# Editing a minibinder against a bacterial transcriptional regulator

The target is a bacterial DNA-binding transcriptional regulator, or possibly one domain of it. Its binding site is a largely hydrophobic helical surface flanked by two strands.

Target sequence: MTVTIRNSRELGEAIRAERLKRKLRQADLASMASVRQALISNLENGANSARADTFLKVLAALDMDLALVPRRKAEFNPTEY

Starting binder sequence: PKEEMEMEILLRSGGDGEVLAKATITLEADENGEVTMTLDIEGDNPQATFLVLWAAAILFEAFAERVRRALEEAEQ

Predicted structure:
């Protein structure tokens, strides 16, 4: 999925579009992510402020890790080669 | 414009397990200070894809502010 986003409303629209593409209801996605349906609804409408602490608790409950990797042009790096 | 940020979000199963979803994120600020995020998400797992989008929502506000500040500092 490739999208261009300029605000939280457009990001919420992208979340909704991805859910609908997979033919999931908000309740289905909420159950899969172990969150309240209201959270899904708020994110899709761009109304919910992003709360990092809640997000991290969900990741921990699902036994998942998030990594942020800077993207740069390739350069020699022992860890990459 | 010159002010841009590019990064990759990786969501893994715990303990350095399988990559469940990946997103490439590019943020750009134009001359008016408007920030645009291009988001390219890969993954078939609906749970993992949603979590990456949620992470993007959290990061967008923080990173957009950082890009705006970098633009303001360049004007000083």
């Amino acid at each position: 999925m490739t999208v261009t986003i300029r605000n939280s409303r457009e990001l919420g629209e992208a979340i909704r579009a991805e859910r609908l593409k997979r033919k999931l209801r908000q309740a289905d996605l909420a159950s899969m992510a172990s969150v309240r349906q209201a959270l899904i609804s708020n994110l899709e409408n761009g109304a919910n402020s992003a709360r990092a602490d809640t997000f991290l608790k969900v990741l921990a409950a699902l036994d998942m890790d998030l990594a942020l990797v800077p993207r740069r042009k390739a350069e020699f790096n022992p860890t990459e080669y | 414009p010159k002010e841009e940020m590019e990064m990759e979000i990786l969501l893994r199963s715990g303990g350095d397990g399988e990559v469940l979803a990946k997103a490439t994120i590019t943020l750009e600020a134009d001359e008016n200070g408007e920030v645009t995020m291009t988001l390219d998400i890969e993954g078939d797992n609906p749970q993992a894809t949603f979590l990456v989008l949620w992470a993007a929502a959290i990061l967008f506000e923080a990173f957009a502010e950082r890009v705006r500040r970098a633009l303001e500092e360049a004007e000083q």

The 76-residue binder lays its helix against the target's helices and pairs its first and third strands with the target's strands. All structures and outcomes here are computed, and none is measured. Each design is made from the best design so far, initially the starting binder, and is compared with it.

## Design 1: serine in place of Phe60

Phe60, on the binder's helix, rests against Arg6 and Asn7 in a target loop. With serine in its place, predicted binding is far weaker, and no reliable bound arrangement emerges. A small polar side chain probably cannot replace the broad surface that the ring offers this loop.

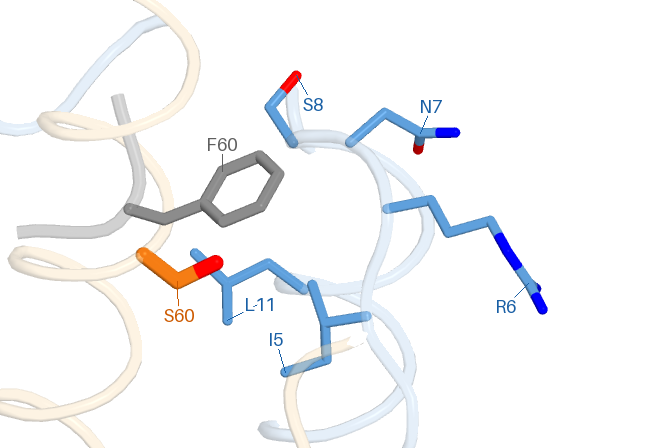
Serine in place of Phe60 near target Arg6 and Asn7, with the old side chain gray, the new one orange and target residues blue. Each close-up shows one of several predicted models, with close polar atoms joined by dashes; the description keeps to bonds found in a majority of the models.

## Design 2: leucine in place of Ala57

Ala57 of the binder's helix touches target Leu11. Leucine here is predicted to improve binding, and the edit is carried forward.

Leu57 keeps that contact and also reaches target Ser8 and Ala50, while binder Glu61 gains a hydrogen bond to the same serine. The larger side chain likely fills spare room, outweighing some lost packing between the binder's third strand and target Thr4 and Ile5.

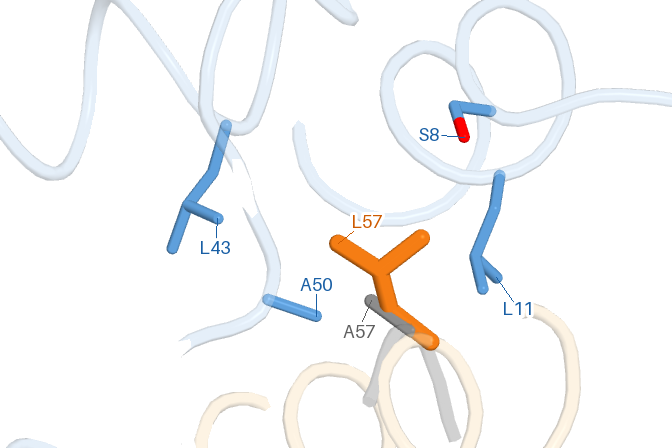
Leucine in place of Ala57, among target Ser8, Leu11, Leu43 and Ala50.

## Design 3: leucine in place of Met5, valine in place of Phe63

Neither Met5, in the binder's first strand, nor Phe63, in its helix, has a lasting contact with the target. The design with both edits scores about level with the best design so far and is set aside. The new residues also stay unengaged, which may explain the result, although binder Leu59 loses touch with target Leu68.

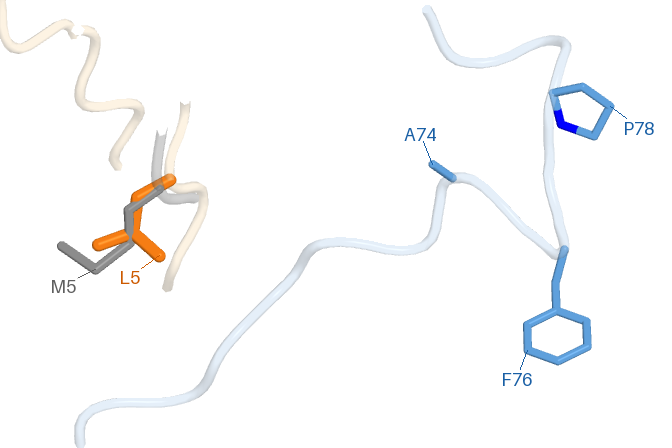
Leucine in place of Met5, with target Ala74, Phe76 and Pro78.

## Design 4: tyrosine in place of Gln47

Early in the binder's helix, Gln47 hydrogen-bonds to the backbone of target Met32 and lies against target Met32 and Met64. Tyrosine leaves predicted binding about the same and is not kept.

The ring gives up the hydrogen bond and settles against target Leu24, Leu29 and Met32. Contacts elsewhere are both gained and lost, so the exchange seems roughly even.

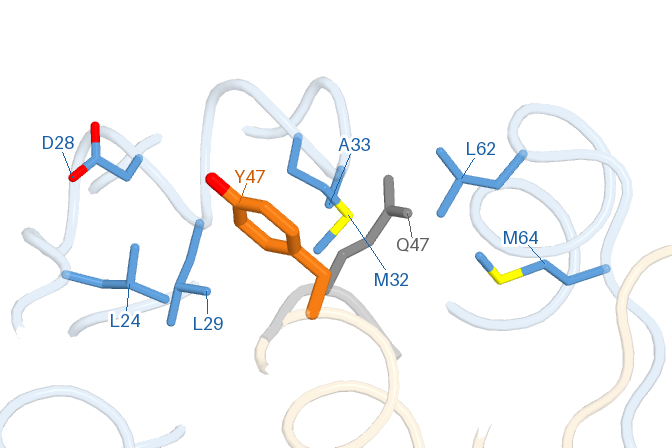
Tyrosine in place of Gln47, near target Leu24, Leu29, Met32 and Met64.

## Design 5: tyrosine in place of Val35

Val35, in the binder's third strand, only grazes target Ile5 and Arg6. The predicted effect of tyrosine is negative. Its contact with those residues is just as faint, so the interface does not explain the loss. One possibility is that valine, a good strand former, better suits the binder's own fold.

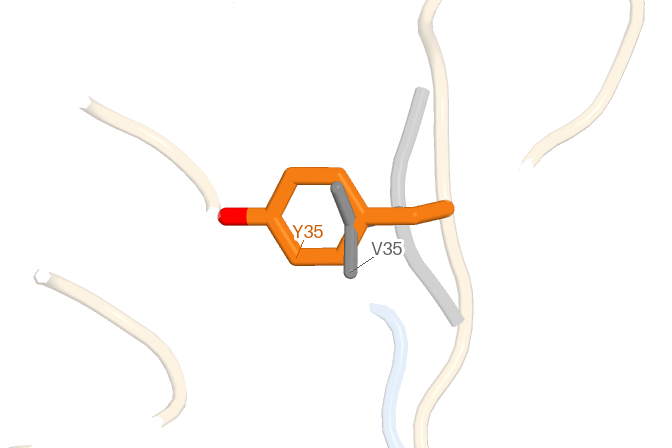
Tyrosine in place of Val35, with no target residue near enough to draw.

## Design 6: proline in place of Phe50

From the binder's helix, Phe50 reaches into a hydrophobic cluster of target Ile15, Leu29, Ala33, Ile40 and Leu43. The proline design is expected to be a far weaker binder, and its position on the target is uncertain. Proline removes the aromatic ring and lacks the backbone NH used in helical hydrogen bonds, and either change could be responsible.

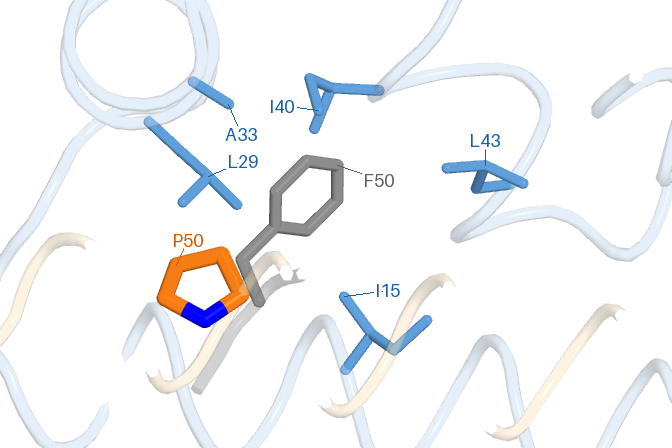
Proline in place of Phe50, among target Ile15, Leu29, Ala33, Ile40 and Leu43.

## Design 7: tyrosine in place of Leu51

The next residue of the binder's helix, Leu51, meets target Phe55, Leu59 and Met64. With tyrosine, the design scores far below the best design so far. There is no dependable complex to inspect, but the ring may be too large for this space, and burying a hydroxyl among nonpolar groups is generally costly.

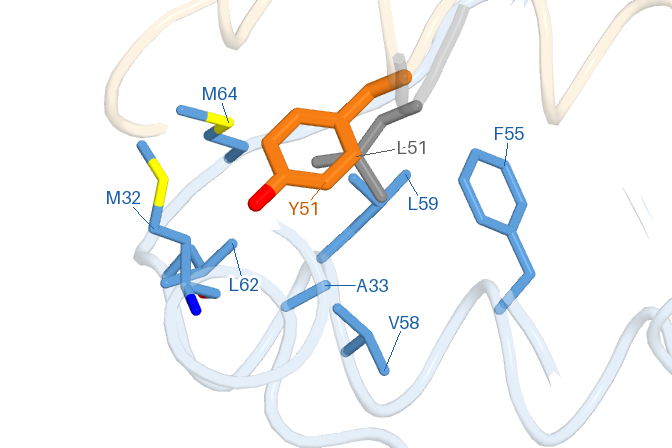
Tyrosine in place of Leu51, near target Phe55, Leu59, Leu62 and Met64.

## Design 8: serine in place of Arg66

Arg66 lies farther along the binder's helix and makes no persistent target contact. The predicted effect of serine is about neutral, so arginine stays. Serine does not engage the target either, suggesting that this position contributes little to the interface.

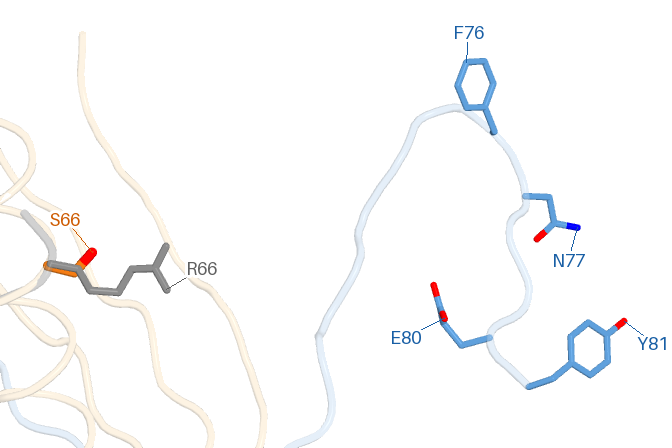
Serine in place of Arg66, with target Phe76, Asn77, Glu80 and Tyr81.

## Design 9: phenylalanine in place of Leu11

The binder's own Leu11, in its first strand, sits against target Met64 and Leu66. Phenylalanine is predicted to impair binding severely, and the binder can no longer be placed with confidence. Both side chains are hydrophobic, so shape is the likely problem: a rigid ring may not fit beside the paired strands.

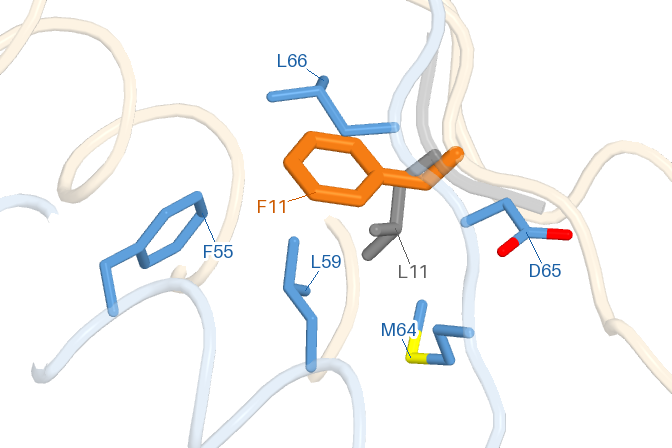
Phenylalanine in place of binder Leu11, near target Phe55, Leu59, Met64 and Leu66.

## Design 10: phenylalanine in place of Glu8

Glu8, in the binder's first strand, pairs its backbone with target Val69 and lies along target Arg71, forming a salt bridge. Predicted binding is essentially unchanged with phenylalanine, which is not adopted.

The backbone hydrogen bond survives, and the ring rests on the arginine. That packing may make up for the missing salt bridge, or the bridge may be worth little.

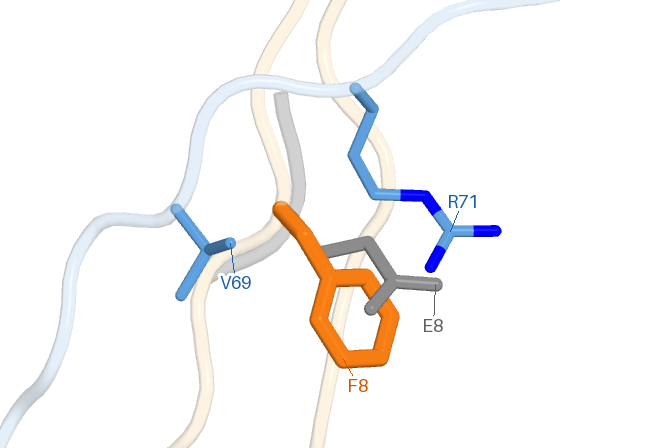
Phenylalanine in place of Glu8, beside target Val69 and Arg71.

## Design 11: tyrosine in place of Trp54

Trp54, on the binder's helix, spans target Val35, Leu39, Leu43, Thr54, Phe55 and Val58. Tyrosine has a strongly negative predicted effect and yields no trustworthy bound structure. Aromatic residues are not interchangeable: a smaller ring tipped with a hydroxyl probably cannot cover this wide, mostly nonpolar patch as tryptophan does.

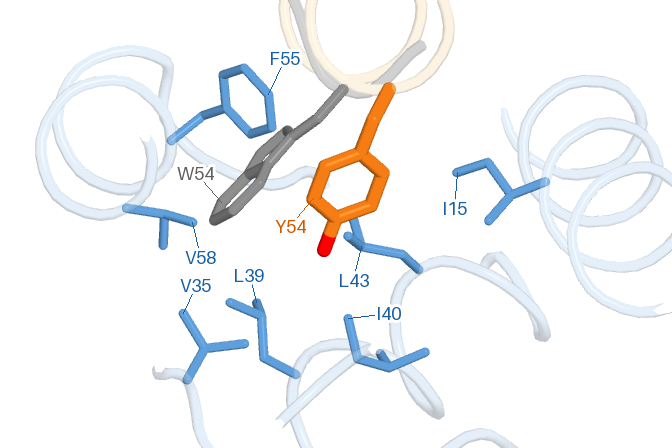
Tyrosine in place of Trp54, among target Val35, Leu39, Leu43, Phe55 and Val58.

## Design 12: tyrosine in place of Arg12, isoleucine in place of Phe63

Arg12, in the binder's first strand, pairs its backbone with target Asp65, while binder Phe63 has no regular partner on the target. Together the edits make little difference to predicted binding, and neither is kept.

Tyr12 preserves the pairing and adds packing on the aspartate. Hydrogen bonds to target Thr4 and Arg22 appear elsewhere, but binder Leu59 leaves target Leu68. These shifts may offset one another.

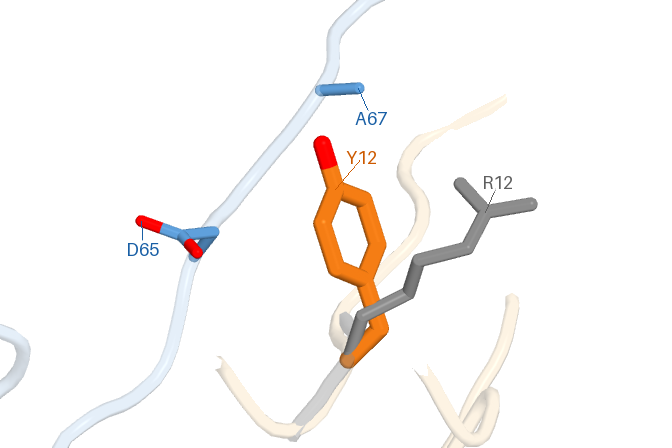
Tyrosine in place of Arg12, beside target Asp65 and Ala67.

## Design 13: isoleucine in place of Leu11

Binder Leu11, in contact with target Met64 and Leu66, is now exchanged for its isomer. This design scores above the best design so far and takes its place.

Ile11 touches target Leu59 and Met64. Binder Leu10 gains packing on target Ala67, and binder Asp40 engages target Met1, although other binder contacts with target Met64 and Leu66 disappear. Isoleucine branches next to the backbone and favors strands, so it may fit well here without the bulk of phenylalanine.

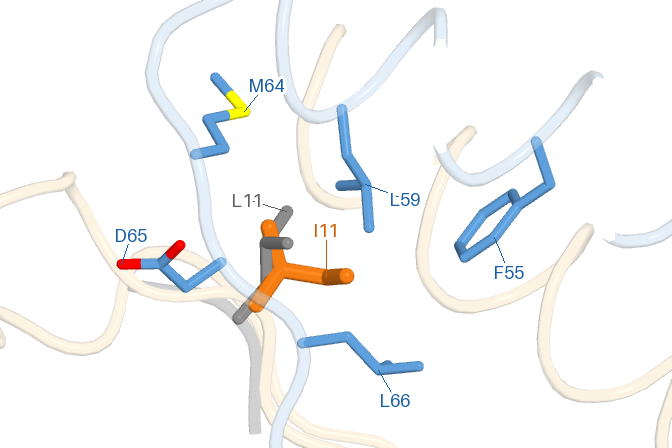
Isoleucine in place of binder Leu11, near target Phe55, Leu59, Met64 and Leu66.

## Design 14: tyrosine in place of Glu8, serine in place of Gly14

Binder Glu8 has its backbone bond to target Val69 and its salt bridge to target Arg71. Gly14, in the loop after the binder's first strand, makes a backbone hydrogen bond with target Asp63. The edited design is expected to be a stronger binder, and both edits are carried forward.

Both backbone bonds remain. Tyr8 trades the salt bridge for packing across target Val69 and Arg71. Ser14 nestles against target Asp63 and adds hydrogen bonds to the target backbone at Asp63 and Met64, while binder Arg12 gains a salt bridge to target Asp65. The strand pairing may thus be secured at both ends, but neither edit is tested alone, so the credit cannot be divided.

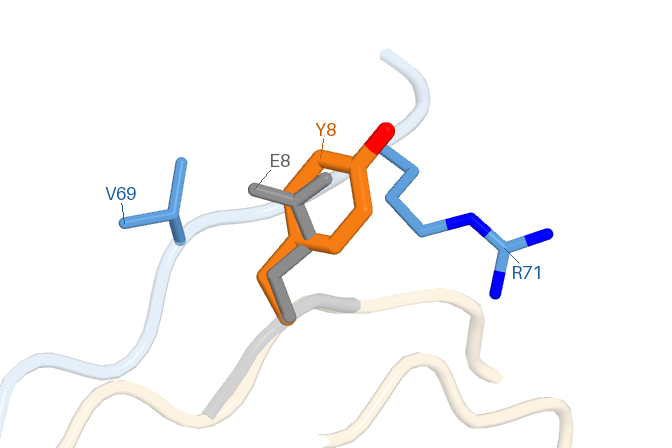
Tyrosine in place of Glu8, beside target Val69 and Arg71.

## Design 15: serine in place of Met7, proline in place of Asp40

Met7, in the binder's first strand, touches target Leu68. Asp40, in its third strand, lies against target Met1 and Thr2 and hydrogen-bonds to their backbone. With both edits, predicted binding is much weaker.

Ser7 bonds to the backbone of target Val69 but loses the hydrophobic contact, and Pro40 retains only packing on target Thr2. Proline may also distort the strand, though either edit could account for the drop.

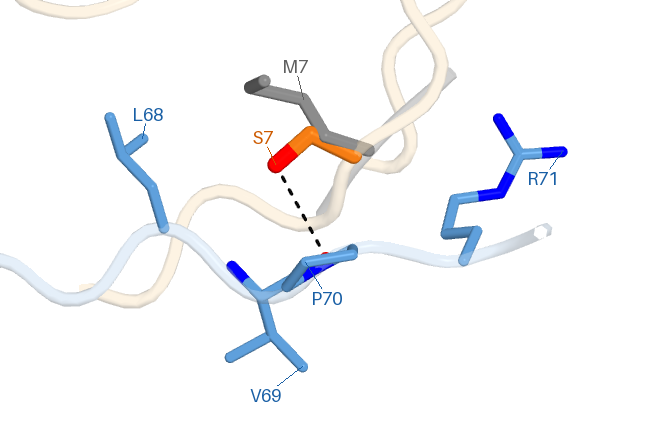
Serine in place of Met7, near target Leu68, Val69, Pro70 and Arg71.

## Design 16: glutamate in place of Leu10

Leu10, in the binder's first strand, both pairs with the backbone of target Ala67 and leans on that residue. Glutamate is predicted to impair binding.

The backbone bond holds, but the packing goes, as does the salt bridge from binder Arg12 to target Asp65. New contacts elsewhere apparently fail to compensate. A negative charge may be a poor match for the alanine and the nearby aspartate.

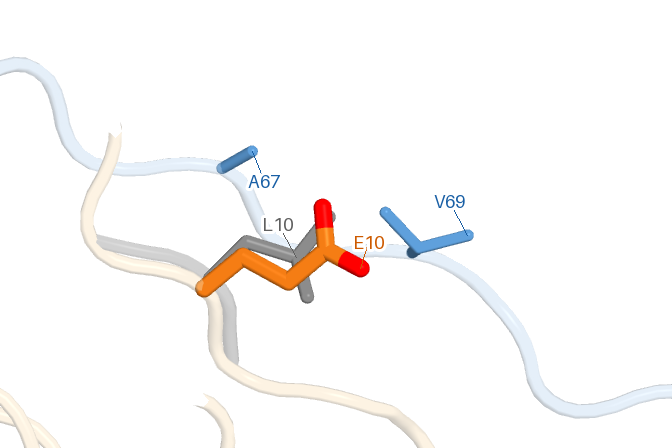
Glutamate in place of Leu10, beside target Ala67 and Val69.

## Design 17: tyrosine in place of Leu53

Leu53, on the binder's helix, fits against Ala14, Ile15 and Glu18 of a target helix. The tyrosine design scores below the best design so far.

Tyr53 keeps those partners and adds target Leu11, while binder Asp40 loses its hydrogen bond to target Thr2. The contacts give no clear explanation, but the larger ring may force unfavorable adjustments nearby.

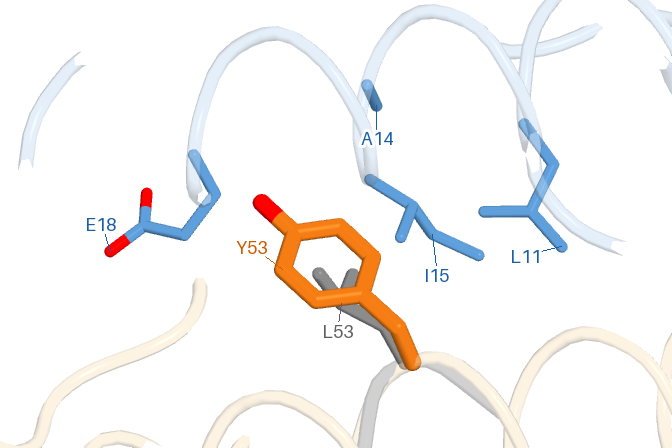
Tyrosine in place of Leu53, near target Leu11, Ala14, Ile15 and Glu18.

## Design 18: glutamine in place of Leu53

The same binder leucine, against target Ala14, Ile15 and Glu18, now becomes glutamine. The predicted effect is strongly negative.

Gln53 still touches target Ile15 and Glu18 and hydrogen-bonds to the backbone of target Ala14. That bond probably does not repay the cost of taking an amide out of water. Together with the tyrosine result, this suggests a place for a medium-sized nonpolar side chain.

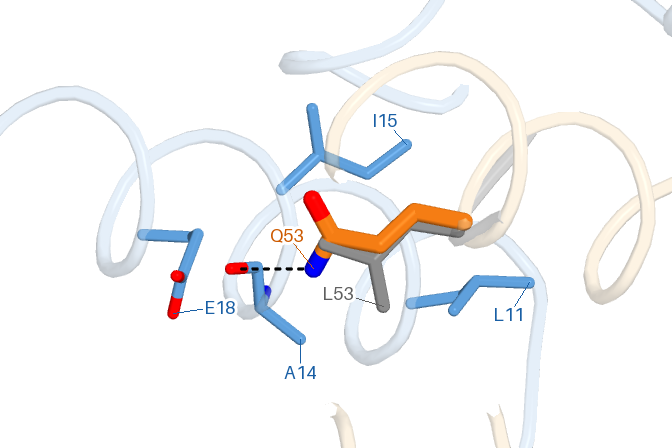
Glutamine in place of Leu53, near target Leu11, Ala14, Ile15 and Glu18.

## The final design

The best overall is design 14, which is predicted to bind far more strongly than the starting binder. It carries tyrosine in place of Glu8, isoleucine in place of Leu11, serine in place of Gly14 and leucine in place of Ala57.

Final binder sequence: PKEEMEMYILIRSSGDGEVLAKATITLEADENGEVTMTLDIEGDNPQATFLVLWAALILFEAFAERVRRALEEAEQ

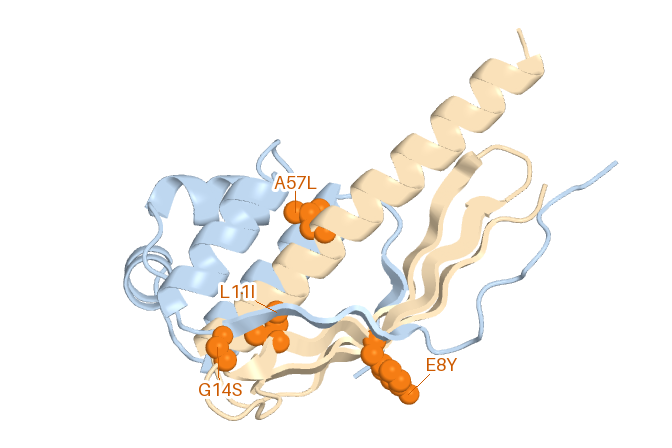
The final complex, with the target pale blue, the binder pale orange and the side chains that differ from the start as orange spheres.

## What this target wants from a binder

The predictions favor a binder helix with a closely fitted hydrophobic face: large aromatics at Phe50, Trp54 and Phe60, and leucines at positions 51, 53 and 57. Added bulk is favored at 57, where alanine seems to leave room, but tyrosine is disfavored at 51 and 53.

They also favor backbone pairing with both target strands. Along the binder's first strand and the following loop, the preferred pattern is a nonpolar Leu10, a branched Ile11, and Tyr8 together with Ser14. The edits tried at binder positions 5, 12, 47, 63 and 66 make little predicted difference.

The binder edits to avoid, by these predictions, are shrinking the helix's interface aromatics, placing a ring at 11 or 35, and putting polar or charged side chains at 10 or 53. Proline within the helix or a paired strand also looks risky. An added contact or hydrogen bond is not enough by itself, and the favored side chains appear to match their surroundings in both shape and polarity.